Reading mutations in a minibinder for an archaeal phosphoserine phosphatase

The binder covers a long, helical surface on its target, a phosphoserine phosphatase from Archaea. One stretch of this surface is rich in arginine and lysine, while the other mixes histidines, glutamines and charged residues with a few hydrophobic side chains.

Target sequence: MSEISDSIEQDLRSLDEILKELNKEAANHKAERDRFHQQADVLAEKRDKLQSKARKLSDEARALKAQRDDYNLTASEMRQKRDEWNNKAKTMRERGGLGDINGAKQMADTYHQKMVKANTSGQLVHEKMHMLFDEADKLRQEAQVCHEQYLDCKKAADLEHEKYIQVVKRINSVKDNLPD

Starting minibinder, 73 residues: MSSRSRKFRAWDLVMDLIVDLQIEGAEGSDAEYRRGSDLYAKARRIADRISAAPDDDEDLFEALVEDFEDAAA

In silico complex, binder last:
Amino acid sequence: MSEISDSIEQDLRSLDEILKELNKEAANHKAERDRFHQQADVLAEKRDKLQSKARKLSDEARALKAQRDDYNLTASEMRQKRDEWNNKAKTMRERGGLGDINGAKQMADTYHQKMVKANTSGQLVHEKMHMLFDEADKLRQEAQVCHEQYLDCKKAADLEHEKYIQVVKRINSVKDNLPD
Amino acid sequence: MSSRSRKFRAWDLVMDLIVDLQIEGAEGSDAEYRRGSDLYAKARRIADRISAAPDDDEDLFEALVEDFEDAAA
Repeated sequence: MSEISDSIEQDLRSLDEILKELNKEAANHKAERDRFHQQADVLAEKRDKLQSKARKLSDEARALKAQRDDYNLTASEMRQKRDEWNNKAKTMRERGGLGDINGAKQMADTYHQKMVKANTSGQLVHEKMHMLFDEADKLRQEAQVCHEQYLDCKKAADLEHEKYIQVVKRINSVKDNLPD
Repeated sequence: MSSRSRKFRAWDLVMDLIVDLQIEGAEGSDAEYRRGSDLYAKARRIADRISAAPDDDEDLFEALVEDFEDAAA
């Protein structure tokens, strides 16, 4: 066997080993890219679920608006009636005590207590609405974190894809330009 | 309309718009998502200022609602 034939076989084995290593490197970058894409999909789904839960809580809070406003309307009506009875008591006093001043003051006190109760109930409903929106905000903040992580995964996938392309270029260069 | 009712009306208007500005899923562009997040944060700060203000500060409530409506346009 000639030395030229042995030298050619040794070069071909070395080229084959180089191409095997480059193909393995390319496969690894492709796998990492695909893993980052899968992670991005999971993060997007989690973000969307958090957003959906936040919307449901916001809608629940908005559904309480009518109840809160009914209490506030009742309080306003009781305030008006209280003020009317207080005016009646004032007019009775100005006219030399004619009429039942104590009865008018008792009626005003009754409406004042009804006004206070209605105001308290309306405030409690409003506080529940506020708490539901606060909880929705926490979920929206968590969704924002998921979105930022999603963007990071997309960027990492793009980087691995670029690395994959560079290894493929090296593979093609080795095939086209045999090292001698 | 009482000062308390005007405070609640102002708060409701801002909170209703916040729900309408809720950020969409992955099908929106990254720029749309960021813009929506920024508008939401501004709207929430306005709602918090309304909630924290005295019930009788009606000029503040009107100014804050106008500021939010201008920002959301």

All structures here are modelled, and every verdict on binding is a prediction drawn from them, not a measurement. Each candidate is compared with the parent sequence, meaning the best design so far. Mutations always belong to the binder, which meets the target through its first two helices.

1. Problem: Suppose Y33R and R44M are present. Is the binder predicted to be poorer? Solution: Yes, poorer. In the parent's second helix, Y33 lies against target R47, Q144 and H147 and hydrogen-bonds to Q51, while binder R44 forms salt bridges with target D134 and D137. The candidate cannot be placed reliably. Repulsion near target R47 and lost charge pairing are both plausible causes.

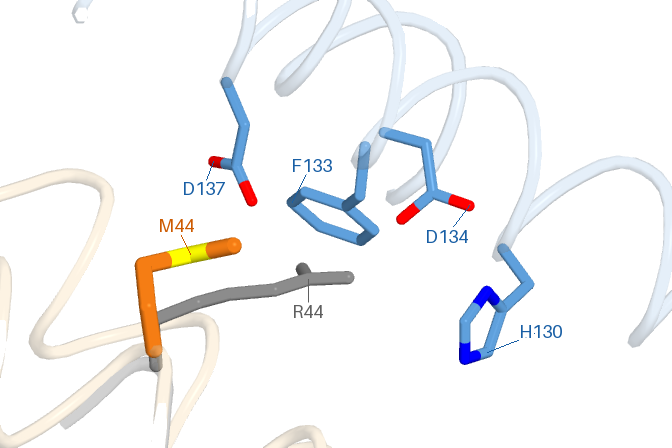
R44M is laid onto the parent's pose near target D134 and D137, with the old side chain gray, the new one orange and target residues blue. Dashes in these pictures mark polar contacts in a single prediction; the text follows the consensus of the predictions, so the two can differ.

2. Problem: Introduce D16K. What happens to predicted binding? Solution: It decreases. D16, on the first helix, pairs with target R62 and K65. No dependable pose emerges for the lysine variant, but a positive charge facing those basic residues probably replaces attraction with repulsion.

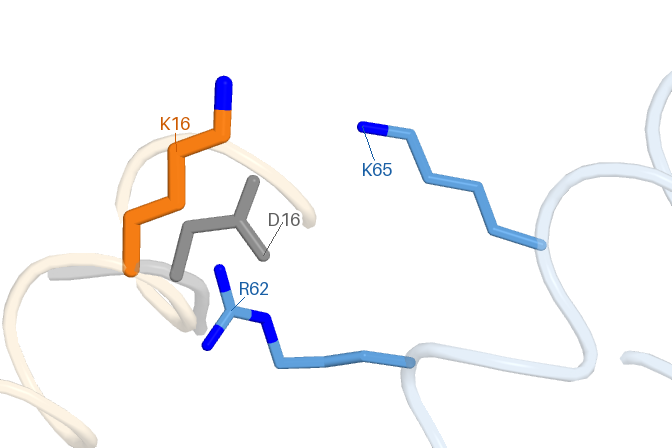
D16K is laid onto the parent's pose beside target R62 and K65.

3. Problem: Is the V19H candidate expected to bind less well than the parent sequence? Solution: No, better, and it becomes the parent. On the first helix, valine rests against target R62 and F133. Histidine instead hydrogen-bonds to target R55, S58, D59 and R62, which suggests that it suits this polar patch. Elsewhere, binder E24 gains a salt bridge to target R55, and binder W11 a hydrogen bond to target H130.

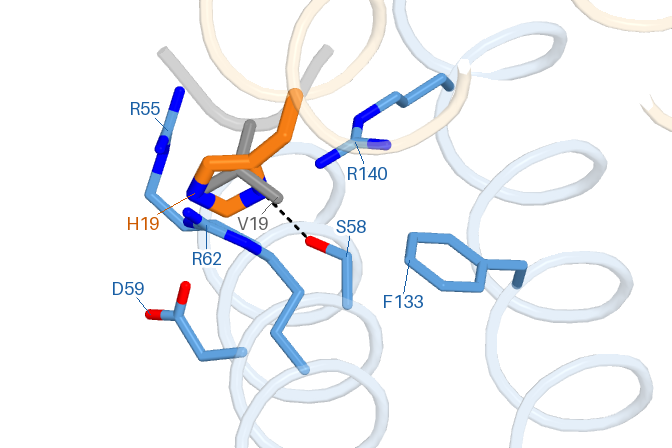
V19H is shown among target R55, S58, D59, R62 and F133.

4. Problem: Suppose I18G, Y33W and R34Q are present. Should we expect a poorer binder? Solution: No, a better one is predicted, and all three carry forward. Y33, which in this parent leans only on target H147, gives way to a tryptophan spanning target R47, Q51, A143, Q144 and H147. Binder Q34 hydrogen-bonds to target Q144, where arginine has no lasting contact. Position 18, on the first helix, has none with either residue. The broader ring may fill its site better, though its share is not isolated.

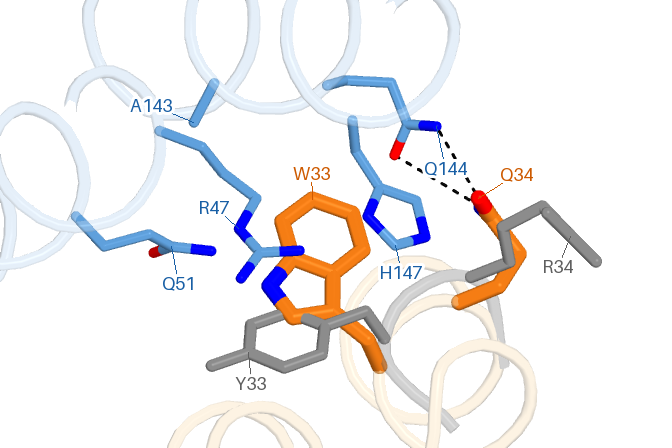
Y33W and R34Q are shown in the candidate's pose with target R47, Q51, A143, Q144 and H147.

5. Problem: Now introduce D30W. How does predicted binding respond? Solution: It falls sharply. D30, on the second helix, hydrogen-bonds to target Y150, touches L151 and pairs with K154. Tryptophan settles instead against target Q144, H147 and E148. The binder shifts, and its Y40 loses hydrogen bonds to target D137 and R140. The small acid apparently helps hold this helix in register.

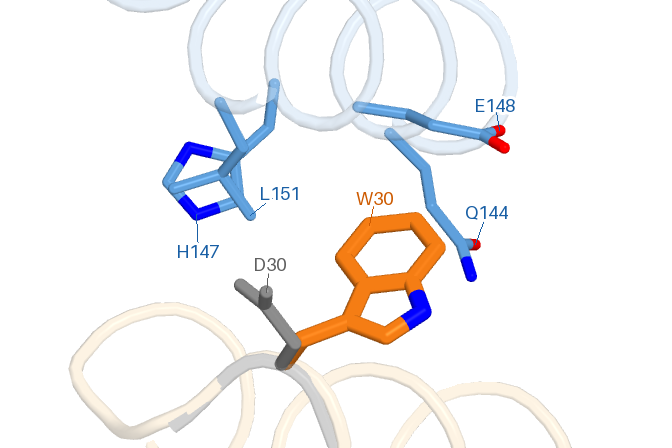
D30W is shown in the candidate's pose with target Q144, H147, E148 and L151.

6. Problem: Is a candidate with R4W, I23D and W33R predicted to bind less well than its parent? Solution: Yes, far less well. On the first helix, position 4 trades a hydrogen bond to the backbone of target N119 for contact with N72, and D23 adds a salt bridge to target R55. R33 covers less than tryptophan does and brings a positive charge close to target R47. These costs seem to outweigh the new pairing.

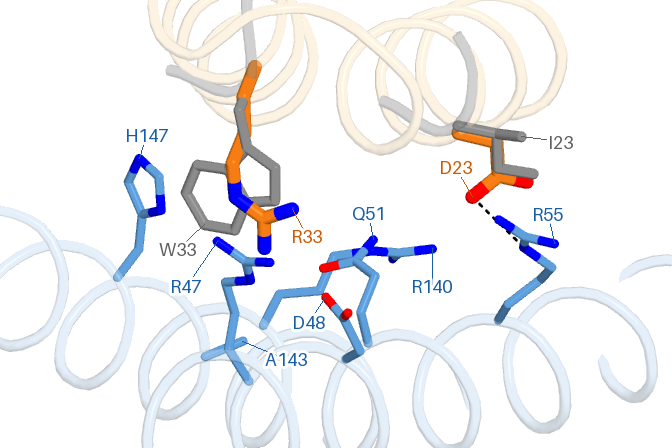
W33R and I23D appear with target R47, Q51, R55 and H147.

7. Problem: Suppose the binder carries Q22D, S37N and R44H. Is it poorer in the model? Solution: No, about as good, and the parent stays. D22 keeps the hydrogen bond to target Q51 and adds salt bridges to R55 and R140. Binder N37, like serine, bonds to target Q144. H44 gives up the salt bridges to target D134 and D137 but still touches both and hydrogen-bonds to D134. Gains and losses may cancel.

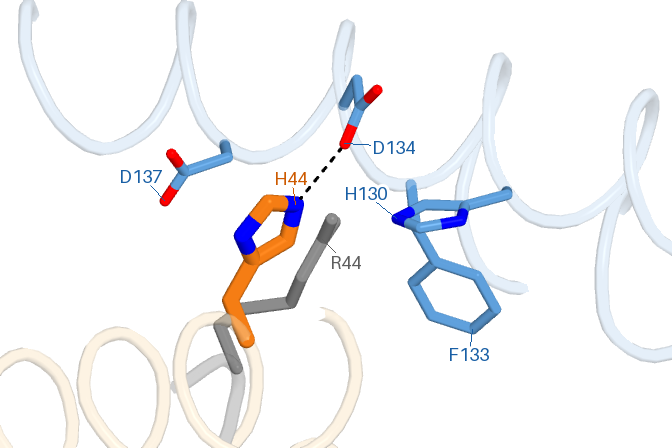
R44H is shown beside target H130, F133, D134 and D137.

8. Problem: Introduce W11T and D48S. What becomes of predicted binding? Solution: It decreases. W11, on the first helix, lies across target H126, H130 and F133, whereas threonine makes no sustained contact. Binder D48 only grazes target H130, and serine finds no steady partner. Losing the large ring is the likelier cause, though the mutations are not tested apart.

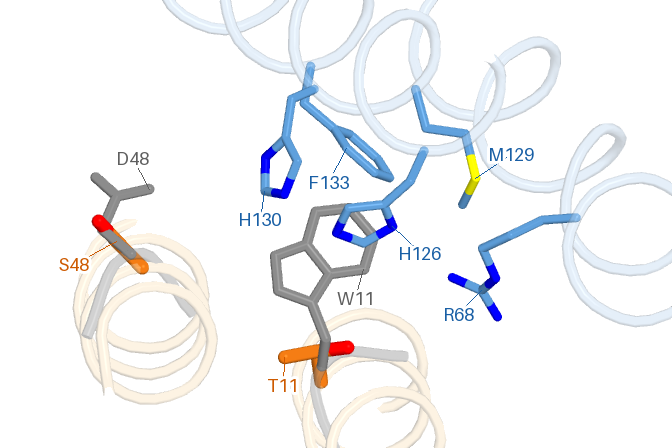
W11T and D48S appear with target H126, M129, H130 and F133.

9. Problem: Is the candidate with H19V and S51D expected to bind less well than the parent sequence? Solution: No, better, and both carry forward. H19, by now hydrogen-bonded only to target R62, returns to a valine that skims R62 and F133. On the second helix, D51 turns serine's faint contact with target H126 and H130 into hydrogen bonds. Binder S5 also gains a bond to target N72, and binder D20 a salt bridge to target R62. Since histidine outranks valine in candidate 3, D51 is the likelier contributor, but the surrounding sequence has changed.

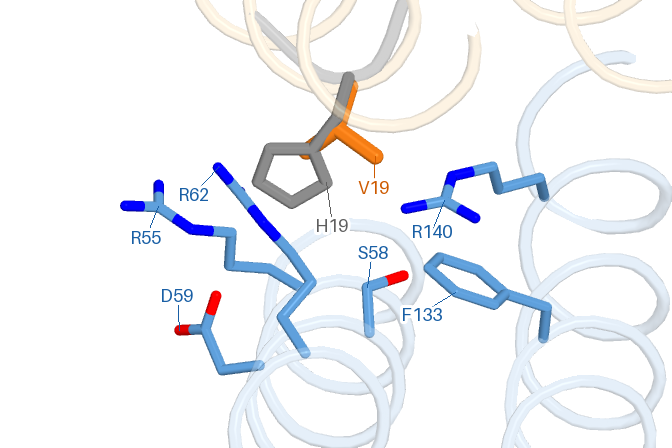
H19V is shown among target R55, S58, D59, R62 and F133.

10. Problem: Suppose M15R and I23D are present. Is a poorer binder predicted? Solution: Yes, a poorer one. On the first helix, R15 keeps methionine's contact with target F133 and adds a salt bridge to D137. Binder D23 stays against target R55 and pairs with both it and R140. These contacts do not explain the decline, though binder S5 and Q22 lose their hydrogen bonds to target N72 and Q51, respectively.

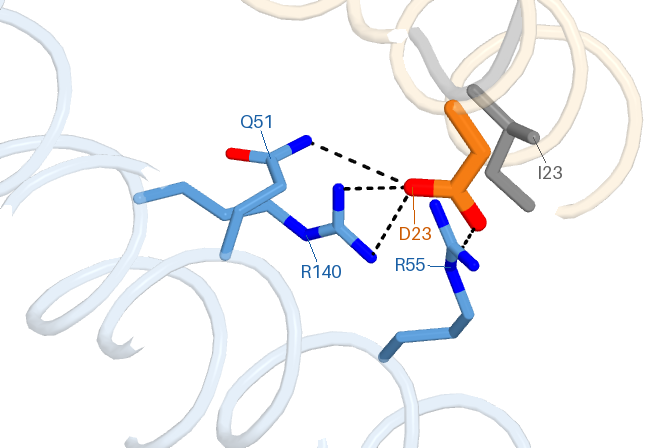
I23D is shown beside target Q51, R55 and R140.

11. Problem: Introduce D20P. Where does predicted binding go? Solution: Steeply down. The salt bridge from D20 to target R62 dwindles to a glancing touch, and binder D16 loses its own bridge to that arginine. Proline also lacks the backbone hydrogen that a helix uses for bonding, so it may distort the first helix.

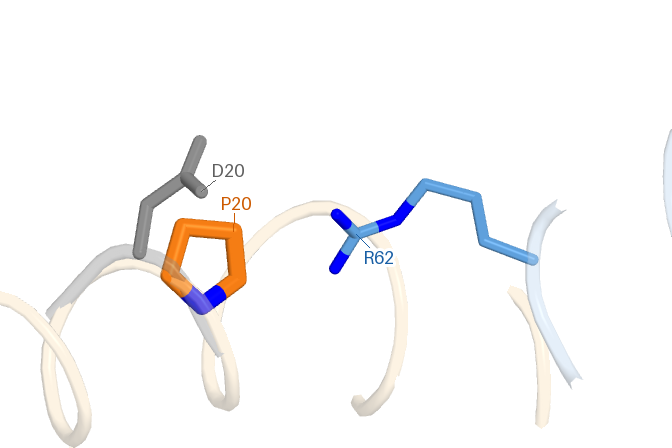
D20P is shown next to target R62.

12. Problem: Is a candidate with R4T and M15D computed to bind less well than its parent? Solution: Yes, much less well. In the parent, R4 hydrogen-bonds to target N119 and Q123, and M15 rests on target F133. With no trustworthy pose for the candidate, we can only infer that threonine lacks the reach, or that aspartate sits poorly against a hydrophobic ring.

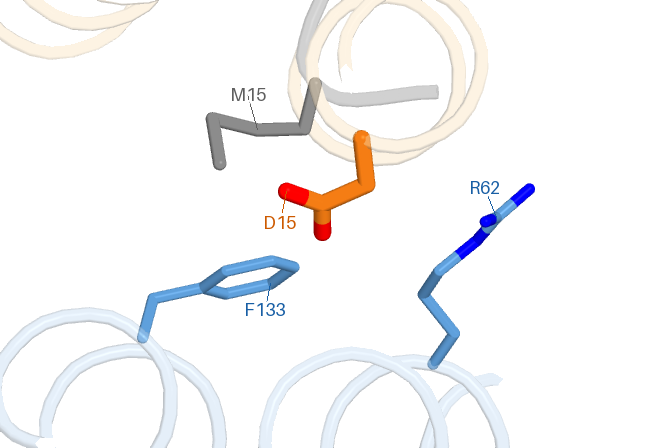
M15D is laid onto the parent's pose near target R62 and F133.

13. Problem: Suppose W33N is the only mutation. Do we expect a poorer binder? Solution: Yes, the prediction is far poorer. Tryptophan spreads over target R47, Q51, A143, Q144 and H147, while asparagine reaches only H147. Binder Q22 also loses its hydrogen bond to target Q51. Because the mutation stands alone, it is good evidence that broad packing at position 33 matters.

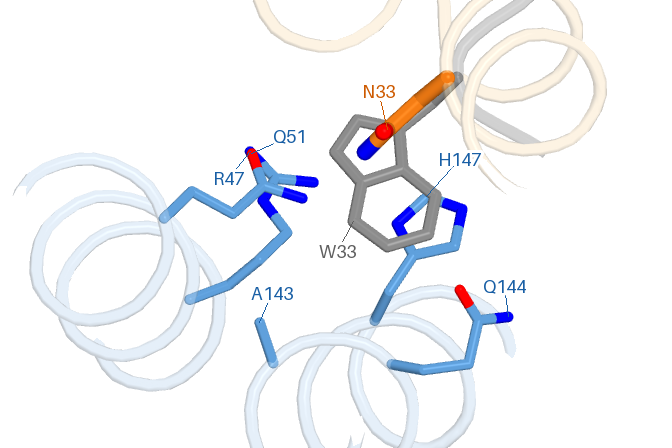
W33N appears with target R47, Q51, A143, Q144 and H147.

14. Problem: Introduce W11N, D12Q and R44V together. What happens to binding in the model? Solution: It drops greatly. The mutations remove the ring lying on target H126, M129, H130 and F133, the acid paired with target R68, and the base paired with target D134 and D137. The candidate's placement is uncertain, and any of these losses could contribute.

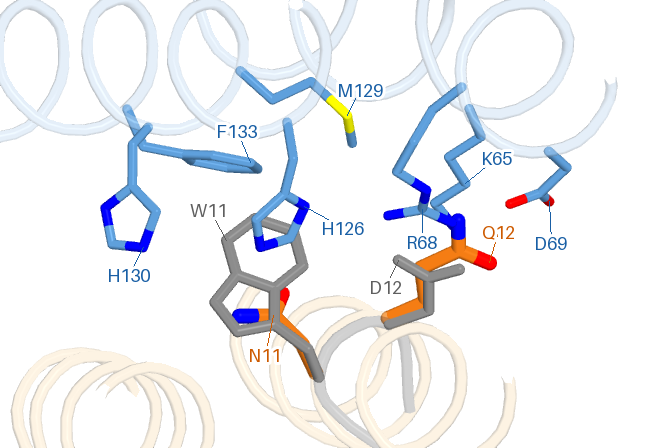
D12Q and W11N are laid onto the parent's pose near target K65, R68, H126, H130 and F133.

15. Problem: Is the candidate with R4Q, S37T and Y40H predicted to bind less well than the parent sequence? Solution: Yes, less well. Q4 touches target N72 in place of arginine's bonds to N119 and Q123. On the second helix, T37 preserves the bond to target Q144, while H40 keeps tyrosine's bond to target D137 but not its hold on R140. Binder D30 also lets go of target Y150 and K154, so both ends of the interface seem to loosen.

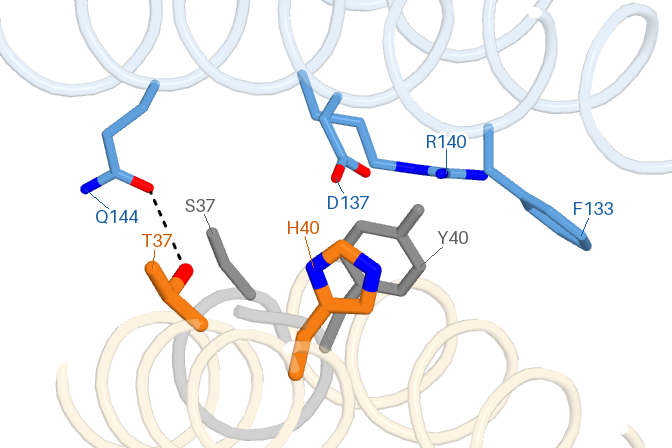
Y40H and S37T appear with target F133, D137, R140 and Q144.

16. Problem: Suppose W11H, I23Q and W33Y are present. Is the modelled binder poorer? Solution: Yes, by a wide margin. Of tryptophan's partners, H11 retains only target H126. Q23 lies against target R55, as isoleucine does. Y33 hydrogen-bonds to target Q51 but no longer covers A143 or Q144. Smaller rings appear to be inadequate substitutes for the two tryptophans, at least together.

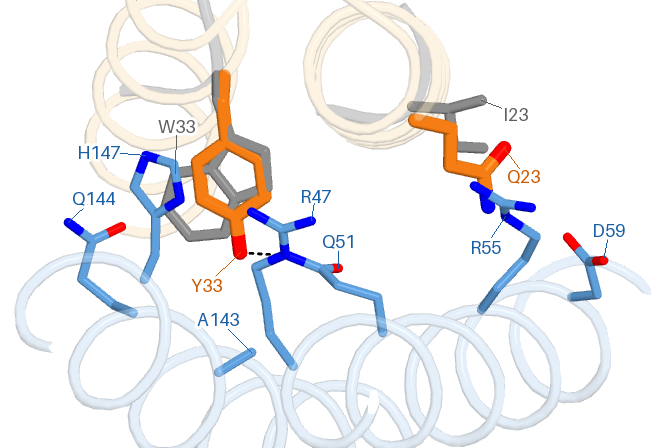
W33Y and I23Q appear with target R47, Q51, R55, Q144 and H147.

17. Problem: Introduce S5H, D12Y and R44N. How does predicted binding change? Solution: It decreases greatly. H5 keeps serine's hydrogen bond to target N72. Y12 rests on target K65 and M129 without aspartate's salt bridge to R68, and N44 merely brushes target D137, where arginine pairs with both D134 and D137. The binder shifts, plausibly because those charge pairs help to position it.

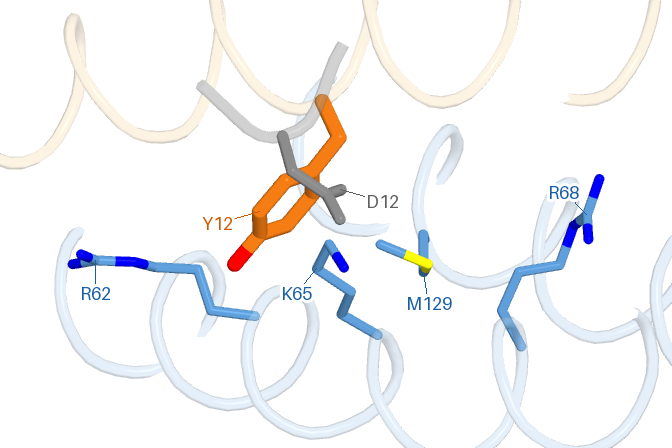
D12Y is shown beside target R62, K65, R68 and M129.

The best design overall is candidate 9, which is predicted to bind far better than the start. It carries I18G, Y33W, R34Q and S51D, with valine back at position 19.

Final sequence: MSSRSRKFRAWDLVMDLGVDLQIEGAEGSDAEWQRGSDLYAKARRIADRIDAAPDDDEDLFEALVEDFEDAAA

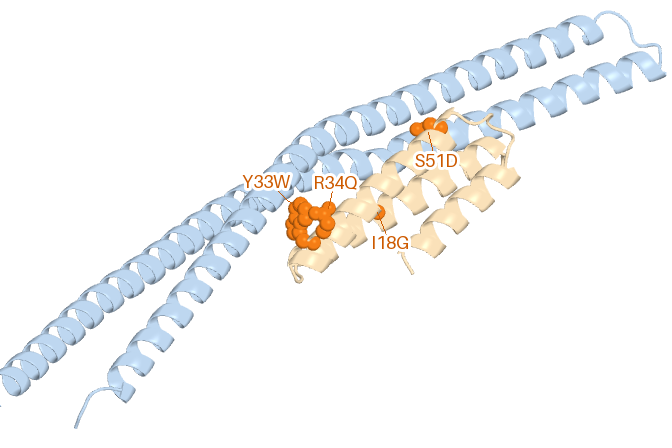
The whole final complex is shown with the target pale blue, the binder pale orange and the side chains that differ from the start as orange spheres.

What does this target want from a binder? The predictions favor two broad aromatic anchors: W33 against target R47, Q51, A143, Q144 and H147, and W11 against target H126, M129, H130 and F133, with hydrophobic binder M15 alongside. Around them they favor complementary charges: binder acids at 12, 16 and 20 facing target R62, K65 and R68, binder D30 facing target K154, and binder R44 facing target D134 and D137.

Hydrogen bonds complete the modelled interface, linking binder R4 to target N119 and Q123, binder Q34 and S37 to target Q144, binder Y40 to target D137 and R140, and binder D51 to target H126 and H130. Single mutations support the choices at 16, 20, 30 and 33, while the others rest on combined changes.

The predictions disfavor shrinking the tryptophans, reversing the charge at 16, placing a bulky ring at 30 or putting proline within the first helix. Extra salt bridges are no guarantee of better predicted binding, so they are best weighed against the packing and hydrogen bonds lost in the same candidate.